The starting design was a 126-residue nanobody (VHH), modelled against an AB hydrolase-1 domain-containing protein from Hypocreomycetidae. All structures and binding effects described here were predicted by computer, not measured at the bench.

Target: MAGFNALLLITGAWHVHDHYYKLIHELESHGIKVICERLPTNNNAVPPNKTIQDDIDFIKGLPSKEVAAGTHFTVIAHSWGGMLASAALASFAVSPESKEGGVTDMIFVAAFVPSENDSLTGLFGGKLPPALVPQSDGTLVPTDPIQLFYHDLPEEEAQWAKSTTVAHGTDVQCAPINCQKVAWRVVPLSYTICEEDQGLLSFLQEGMIEKVEEQGVIVQKYRLPSSHSPFLSIPQKLASIVLEIANSR

Starting nanobody: EVQLVESGGGLVQPGGSLRLSCAASGRTFGIAAMAWYRQAPGKGRELVAGIFNDGDTIYADSVKGRFTISRDNAKNTLYLQMNSLRPEDTAVYYCVAYVSEDGDDSLAFGKVTEYWGQGTLVTVSS

Folding the sequences together gives this model.
């Protein structure tokens, strides 16, 4: 039962399964199983009580049963999820022709692309960006989630998305991934550039891709006219990209 | 607060070369990156090339190997050397500056303002 019709969706920081409901619905309507679980660090604990390693270990555990049974996965990683996919999935790399289970493709959507010892803050000069404000209770809070993540949504939907975000820890985003090999060195990588992103500017998304390509890695590039959150604003276009990539194996 | 003035556009034959310049003035100390975009008739604006303060560059696939972006930090002037020009390169070329209002070089989750020049026309035709 090896195949690519199983998907693992890794959410961004502050985001939970419910934020991705439109994308998940669209993908499942094509008969594809989608695994999307709440990350340990998105458990809404105040003070935060989980670490980046808890997330990494969790991601490694999610596909293990199906991988042991020979399932091939396409992984979708949004935003912060790129840190986790990169840290966790190198040992799962498998060719599409293999009878063994594993990960055949990664699709980054407005996602961070780390090297082996990077933290999110280390990617950008070692400082927290001004729009992300650390709190005395240990949480890290975006100053304007609607502007940063949801500016292309109708007002009521943007407010719903904002109200559905959960607490996330400052220490989590400052912690390095410290892995032996990032997955994008051994798993084919596609990157969907969100052209109107006001949090992770499209120009910076382009720059992260170029740094990977300078190391000899080919990145397949896609572009969407969206905010940080195409899974809400243009979910059918995002799903089409995902299906194109998953079906090309 | 930042003014961008492009120059160097014009008419050129296929296979020819042009060099575009963009002079930045005003509050230039906060510029974290600069770029060239272009807009062909009936098309949207697209990234052509970009350069970060640390000198890292990016290029659209359609121009790699033919175009070179560079920046003179002392003069706050951005350049685009365009070689082996093709009719498909015909467009209005815009200079763009990404300015961090907090003096931070990061373009991630910051208060960044995009400043755009008025554009310079490049026409590639026989």

Residues are numbered sequentially along each chain, not by an antibody scheme. The nanobody sat against a target helix, cupping its Phe203 with Ala33 and Ala35 from CDR1, framework residue Leu47, Phe52 and Ile58 from CDR2, and Tyr98 and Leu107 from CDR3. Further along CDR3, Phe109 reached into a largely hydrophobic pocket. The binder's Asp56, Asp61 and Lys64 added salt bridges.

## Mutant 1: A108S

The way I see it, A108S was a large predicted loss for binding. Ala108 in CDR3 had rested against the target's Phe124, and with serine there the nanobody could not be placed reliably. A hydroxyl may have been costly to bury in this version of the loop. The starting design remained the baseline.

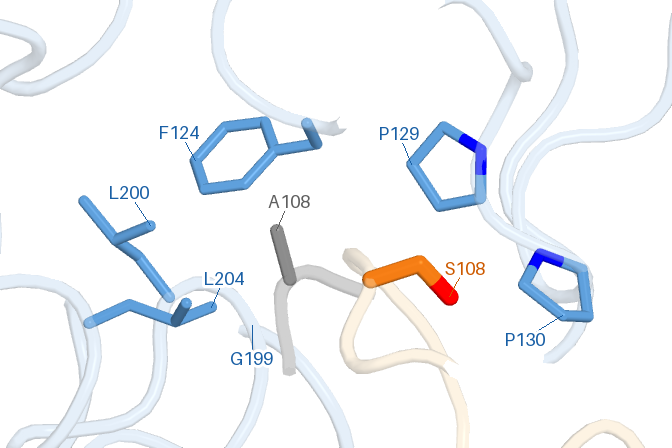
A108S near Phe124, Pro129 and Leu200, with the old side chain gray, the new one orange and these target residues blue. These views use one predicted model apiece and draw its polar contacts as dashes; the text follows the consensus of the predictions, so the two can differ.

## Mutant 2: I58N+F109T

Per the model, I58N+F109T probably impaired recognition of the target severely. The binder's Ile58 had lain along target residues Phe203, Glu206 and Glu210, while its Phe109 occupied the pocket lined by the target's Phe112, Pro129, Leu132, Leu148 and Phe149. No dependable complex emerged. Both mutations traded hydrophobic surface for polar groups, so either could have been responsible.

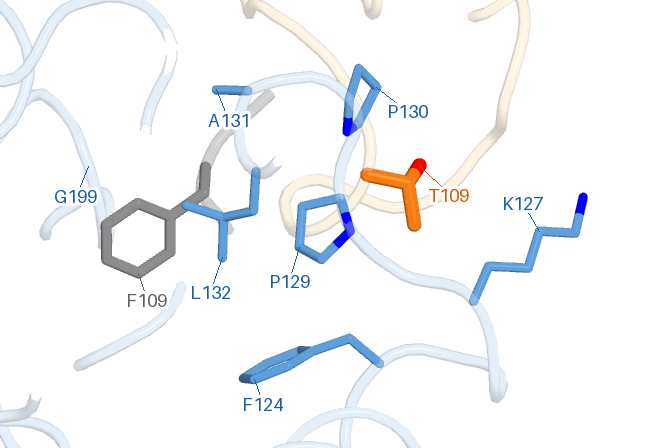
F109T, laid onto the earlier design's pose, near target residues Phe124, Pro129 and Leu132.

## Mutant 3: S100N+A108S

Binding-wise, the S100N+A108S variant was predicted to be badly impaired. In CDR3, Ser100 had made no lasting target contact, whereas Ala108 had met the target's Phe124. The mutant's placement was uncertain. A108S had done similar damage alone, so the lesson was only that S100N did not rescue it.

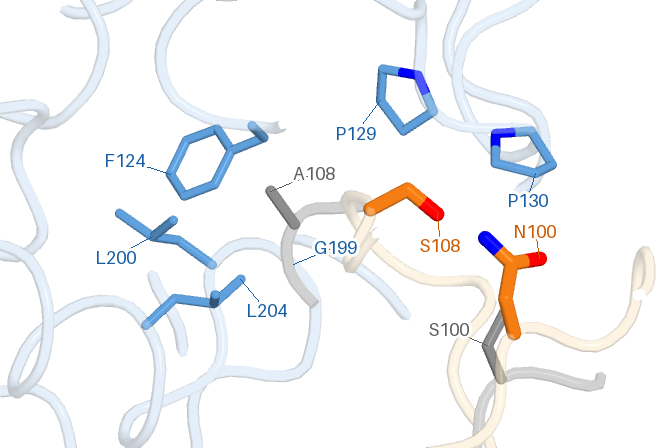
S100N+A108S with target residues Phe124, Pro129 and Pro130.

## Mutant 4: F52Y

In the F52Y variant, predicted recognition of the target was poorer. Phe52 in CDR2 had touched the target's Phe203, Leu204 and Gly207. Tyrosine stayed against Phe203 and Leu204 and hydrogen-bonded to the Phe203 backbone, but lost Gly207. Perhaps the new bond did not repay the cost of stripping water from the hydroxyl and resettling the ring.

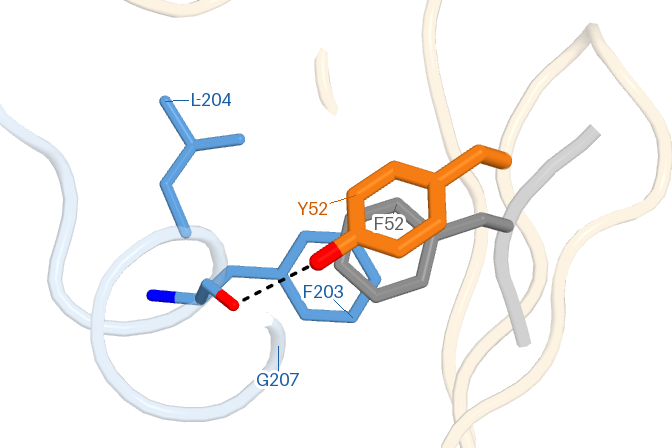
F52Y beside target residues Phe203, Leu204 and Gly207.

## Mutant 5: F109Y

Against the target, the F109Y form was computed to perform far worse than the baseline. Besides sitting in its pocket, the binder's Phe109 had made backbone hydrogen bonds with the target's Ala131 and Gly199. Tyrosine added only a hydroxyl, yet left no convincing arrangement. The pocket may have lacked either room or a polar partner for that group.

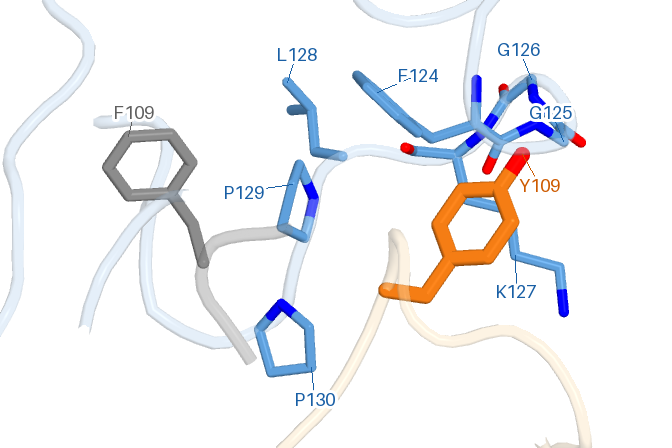
F109Y, superimposed on the earlier design's pose, near target residues Phe124, Lys127 and Pro129.

## Mutant 6: A35I+F109Y

If tested, A35I+F109Y would be expected to come out far behind the baseline. Ala35 in CDR1 had bordered the target's Phe203, where a branched isoleucine might have crowded the ring. The mutant's orientation was unresolved, however, and the pocket mutation F109Y had been enough to cause that alone, so the effect of A35I stayed unknown.

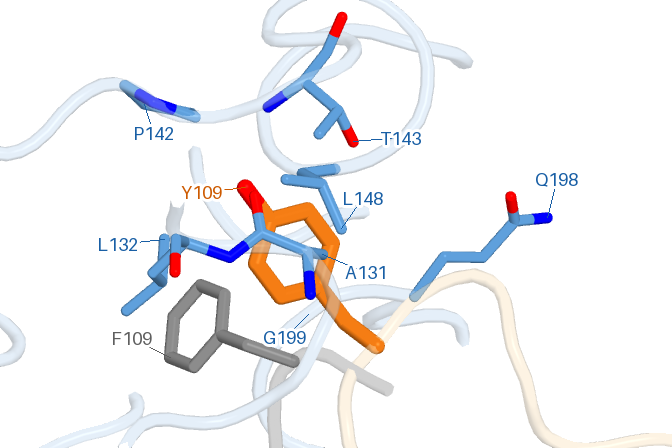
F109Y, overlaid on the earlier design's pose, near target residues Ala131, Leu132 and Leu148.

## Mutant 7: G50Q+G110N

As I read the prediction, G50Q+G110N was a heavy loss for binding. Gly50 in CDR2 had just grazed the target's Phe203, and Gly110 in CDR3 its Pro130 and Ala131. The mutant had no trustworthy fit. Glycine suits tight spaces and unusual backbone angles, and either position may have needed those qualities.

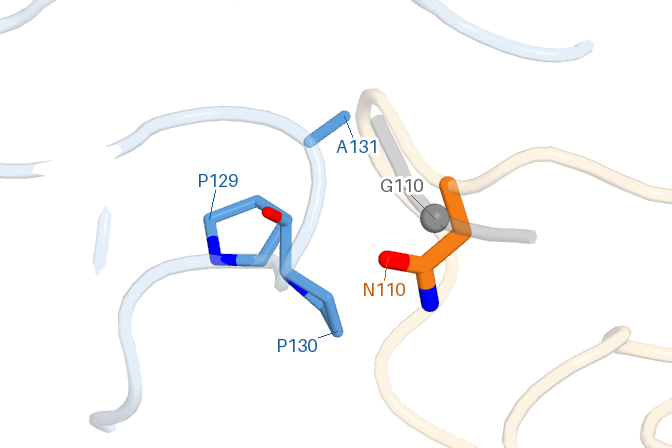
G110N beside target residues Pro129, Pro130 and Ala131.

## Mutant 8: I58L

Per the model, I58L probably enhanced recognition of the target. At this CDR2 position, leucine met the same target residues as isoleucine had: Phe203, Glu206 and Glu210. The contacts therefore did not explain the gain, though moving the side chain's branch outward may have improved its fit against the helix. I58L became the baseline.

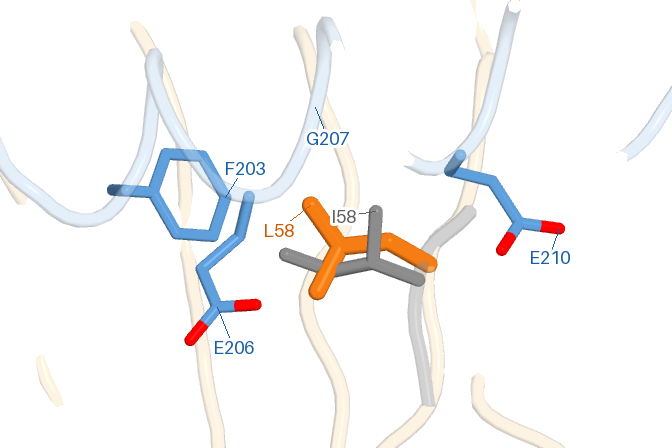
I58L with target residues Phe203, Glu206, Gly207 and Glu210.

## Mutant 9: S106V+A108S

In terms of modelled binding, the S106V+A108S variant was greatly improved. In CDR3, Ser106 had only brushed the target's Pro129 and Pro130, but Val106 settled against its Phe124, a natural partner for a nonpolar side chain. The binder's Ser108 kept alanine's contact with Phe124 and added Pro129.

Contacts shifted elsewhere in the loop too. The binder's Asp104 gained a salt bridge to target Lys127, and its Tyr98 took over from Leu107 against target Leu201. Binder Phe109 lost its backbone hydrogen bonds to the target's Ala131 and Gly199, while neighboring Gly110 formed one to Gly199.

Since A108S alone had fared so badly, valine may have supported a loop arrangement that accommodated serine. S106V was never tried alone, though, and I58L was now present too. Both mutations joined I58L in the baseline.

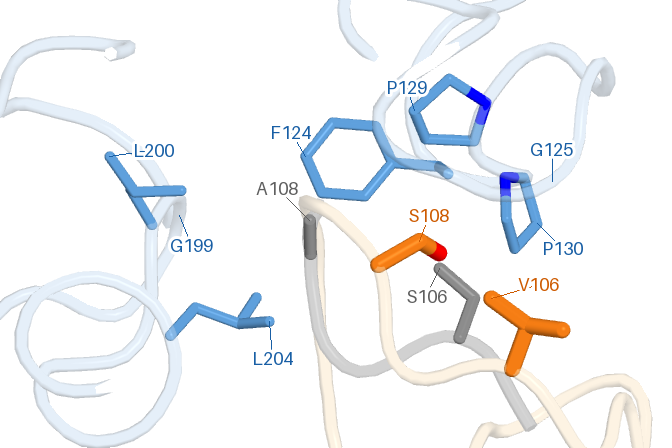
S106V+A108S near target residues Phe124, Pro129, Pro130 and Gly199.

## Mutant 10: T57I+S108F

In the T57I+S108F variant, computed recognition was much poorer. Thr57 in CDR2 had skimmed the target's Glu210 and Glu214, while isoleucine found no regular partner. In CDR3, Phe108 kept serine's contacts and also reached the target's Phe112, Leu120 and Leu200. But the binder's Asp104 lost its salt bridge, and the backbone bond to target Gly199 moved from Gly110 back to Phe109. The extra hydrophobic contact may have cost a favorable loop arrangement, although T57I could also have contributed.

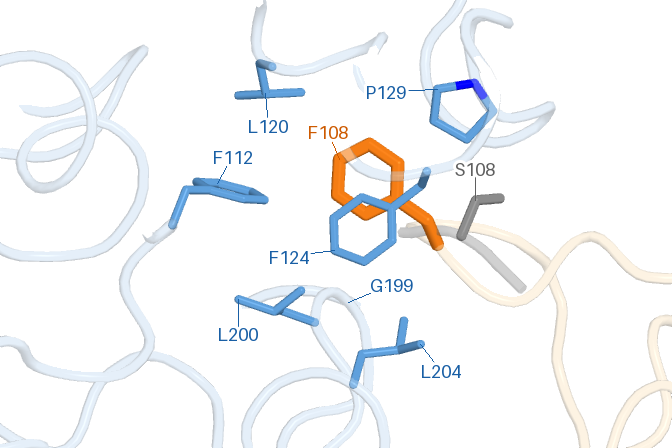
S108F among target residues Phe112, Leu120, Phe124 and Leu200.

## Mutant 11: L107I

Against the target, the L107I form was predicted to do far worse than the baseline. Like leucine, Ile107 in CDR3 touched the target's Phe203 and Leu204, but the binder's Phe109 lost contact with target Leu148. Branching next to the backbone may have nudged the loop, though so small a change in contacts hardly explained so large a drop.

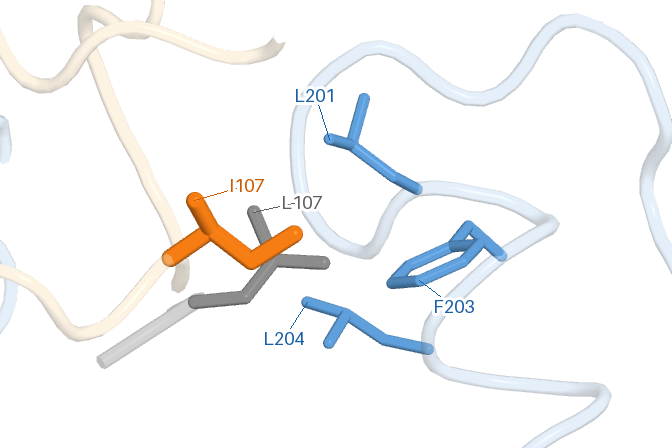
L107I beside target residues Leu201, Phe203 and Leu204.

## Mutant 12: Y98V

Put to a test, Y98V would be expected to trail the baseline by a wide margin. Tyr98 in CDR3 had spanned the target's Leu201 and Phe203, and with valine the nanobody found no clear seat. The shorter side chain probably could not replace the reach and flat face of the ring.

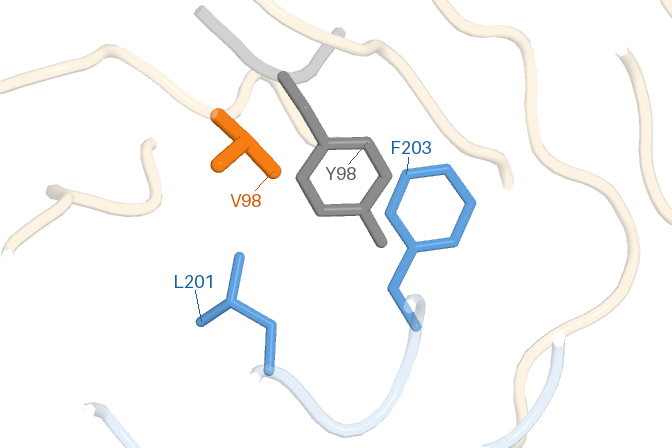
Y98V with target residues Leu201 and Phe203.

## Mutant 13: I51V+L107W

To my eye, I51V+L107W was a major loss for predicted binding. Ile51 in CDR2 had made only glancing contact with the target's Phe203, whereas Leu107 in CDR3 had nestled against that ring and target Leu204. No reliable complex resulted. Crowding by tryptophan was a plausible cause, but the two mutations were not separated.

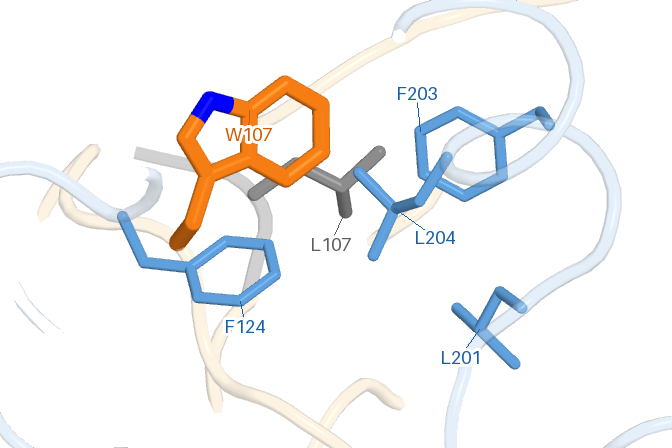
L107W near target residues Phe124, Leu201, Phe203 and Leu204.

## Mutant 14: Y98V+V112Y

According to the model, Y98V+V112Y probably weakened recognition sharply. Both CDR3 residues had touched the target's Leu201, and Tyr98 had also met its Phe203. As with Y98V alone, the binding geometry was uncertain. Adding a ring at binder position 112 evidently did not make up for removing one at 98.

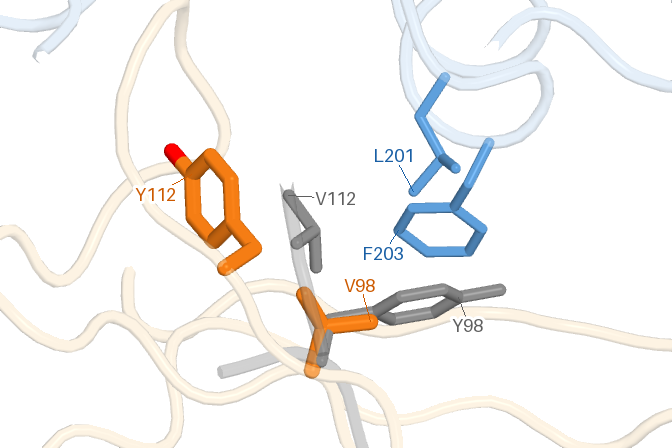
Y98V+V112Y, laid onto the earlier design's pose, beside target residues Leu201 and Phe203.

## Mutant 15: F52I

Binding-wise, the F52I variant was computed to be strongly impaired. In the baseline, Phe52 of CDR2 lay against the target's Phe203 and Gly207, but the isoleucine mutant could not be positioned with confidence. Glycine leaves a flat patch on a helix that a ring can cover well. Together with F52Y, this suggested a preference for a plain, nonpolar aromatic ring.

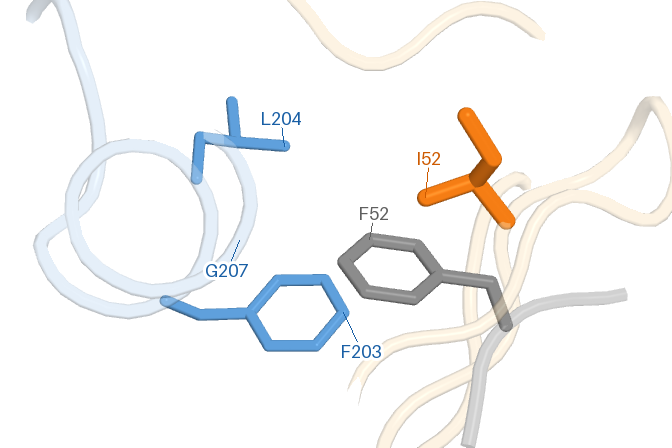
F52I next to target residues Phe203, Leu204 and Gly207.

## Mutant 16: L107D+S108D

In the L107D+S108D variant, modelled recognition was far poorer. The binder's Leu107 had faced target Phe203 and Leu204, and its Ser108 had faced target Phe124 and Pro129. With aspartates there, no credible placement remained. Burying adjacent negative charges against this nonpolar surface would probably be expensive, though neither mutation was tried alone.

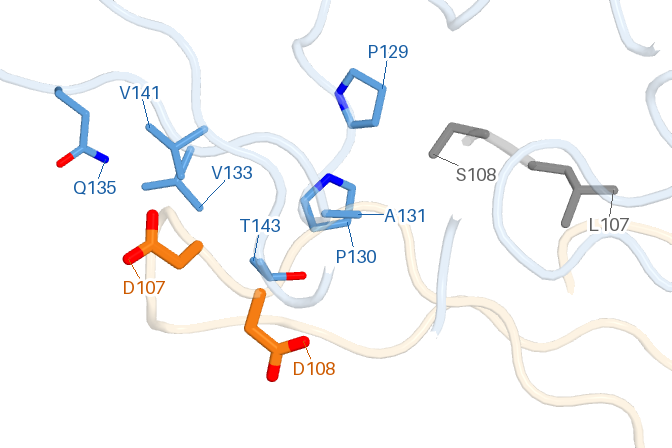
L107D+S108D, superimposed on the earlier design's pose, near target residues Pro129, Pro130 and Ala131.

## Mutant 17: L58I+K111Y

Against the target, the L58I+K111Y form was predicted to perform about on a par with the baseline. Restoring isoleucine in CDR2 kept contact with the target's Phe203 and Glu206 but exchanged Glu210 for Gly207. Lys111 in CDR3 had lightly brushed the target's Ala131, Gln147, Leu148 and Gln198, whereas tyrosine lay against its Pro130, Ala131 and Thr143, hydrogen-bonding to the threonine. Given the earlier gain from I58L, the mutations may have offset each other. Neither was carried forward.

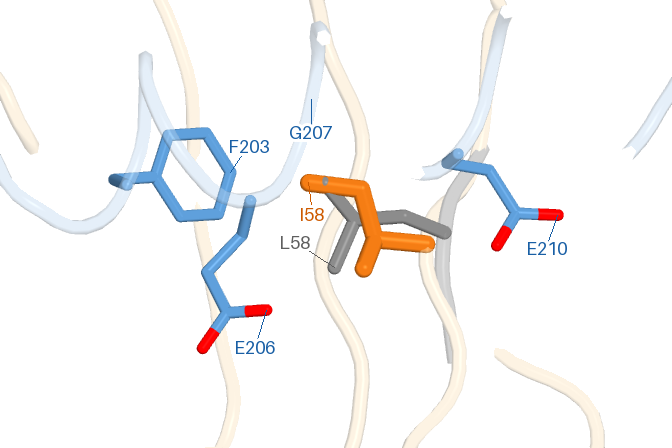
L58I with target residues Phe203, Glu206, Gly207 and Glu210.

## What the predictions favored

The best design carried I58L+S106V+A108S. Its predicted binding was far better than the starting design's, and its interface was modelled with confidence.

Final nanobody: EVQLVESGGGLVQPGGSLRLSCAASGRTFGIAAMAWYRQAPGKGRELVAGIFNDGDTLYADSVKGRFTISRDNAKNTLYLQMNSLRPEDTAVYYCVAYVSEDGDDVLSFGKVTEYWGQGTLVTVSS

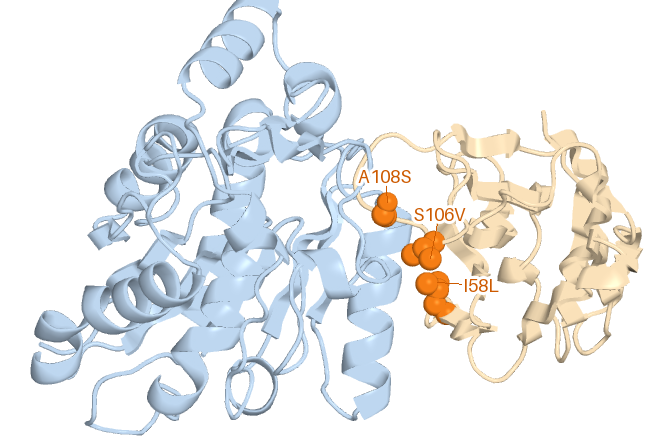
The whole final complex, with the target pale blue, the binder pale orange and the side chains changed by I58L+S106V+A108S as orange spheres.

The predictions favored a close-fitting hydrophobic cup around the target's Phe203, formed by the binder's Ala33, Ala35, Leu47, Phe52, Leu58, Tyr98 and Leu107. Shape appeared to matter: phenylalanine beat tyrosine and isoleucine at 52, tyrosine beat valine at 98, and leucine beat isoleucine in single swaps at 58 and 107.

In CDR3, they favored Phe109 in the hydrophobic pocket and Val106 together with Ser108 against the target's Phe124, with the binder's Gly110 bonded to the target backbone. Salt bridges from binder Asp56, Asp61, Lys64 and Asp104 accompanied this core, although none of those residues was mutated to test its worth.

They argued against adding a hydroxyl to the binder's Phe52 or Phe109, and against introducing Ser108 on its own. Paired mutations also warned, less specifically, against charges or large rings at binder positions 107 and 108 and against replacing the glycines at 50 and 110. For this target, the predictions favored a snug nonpolar fit and a compatible set of CDR3 residues over simply adding contacts.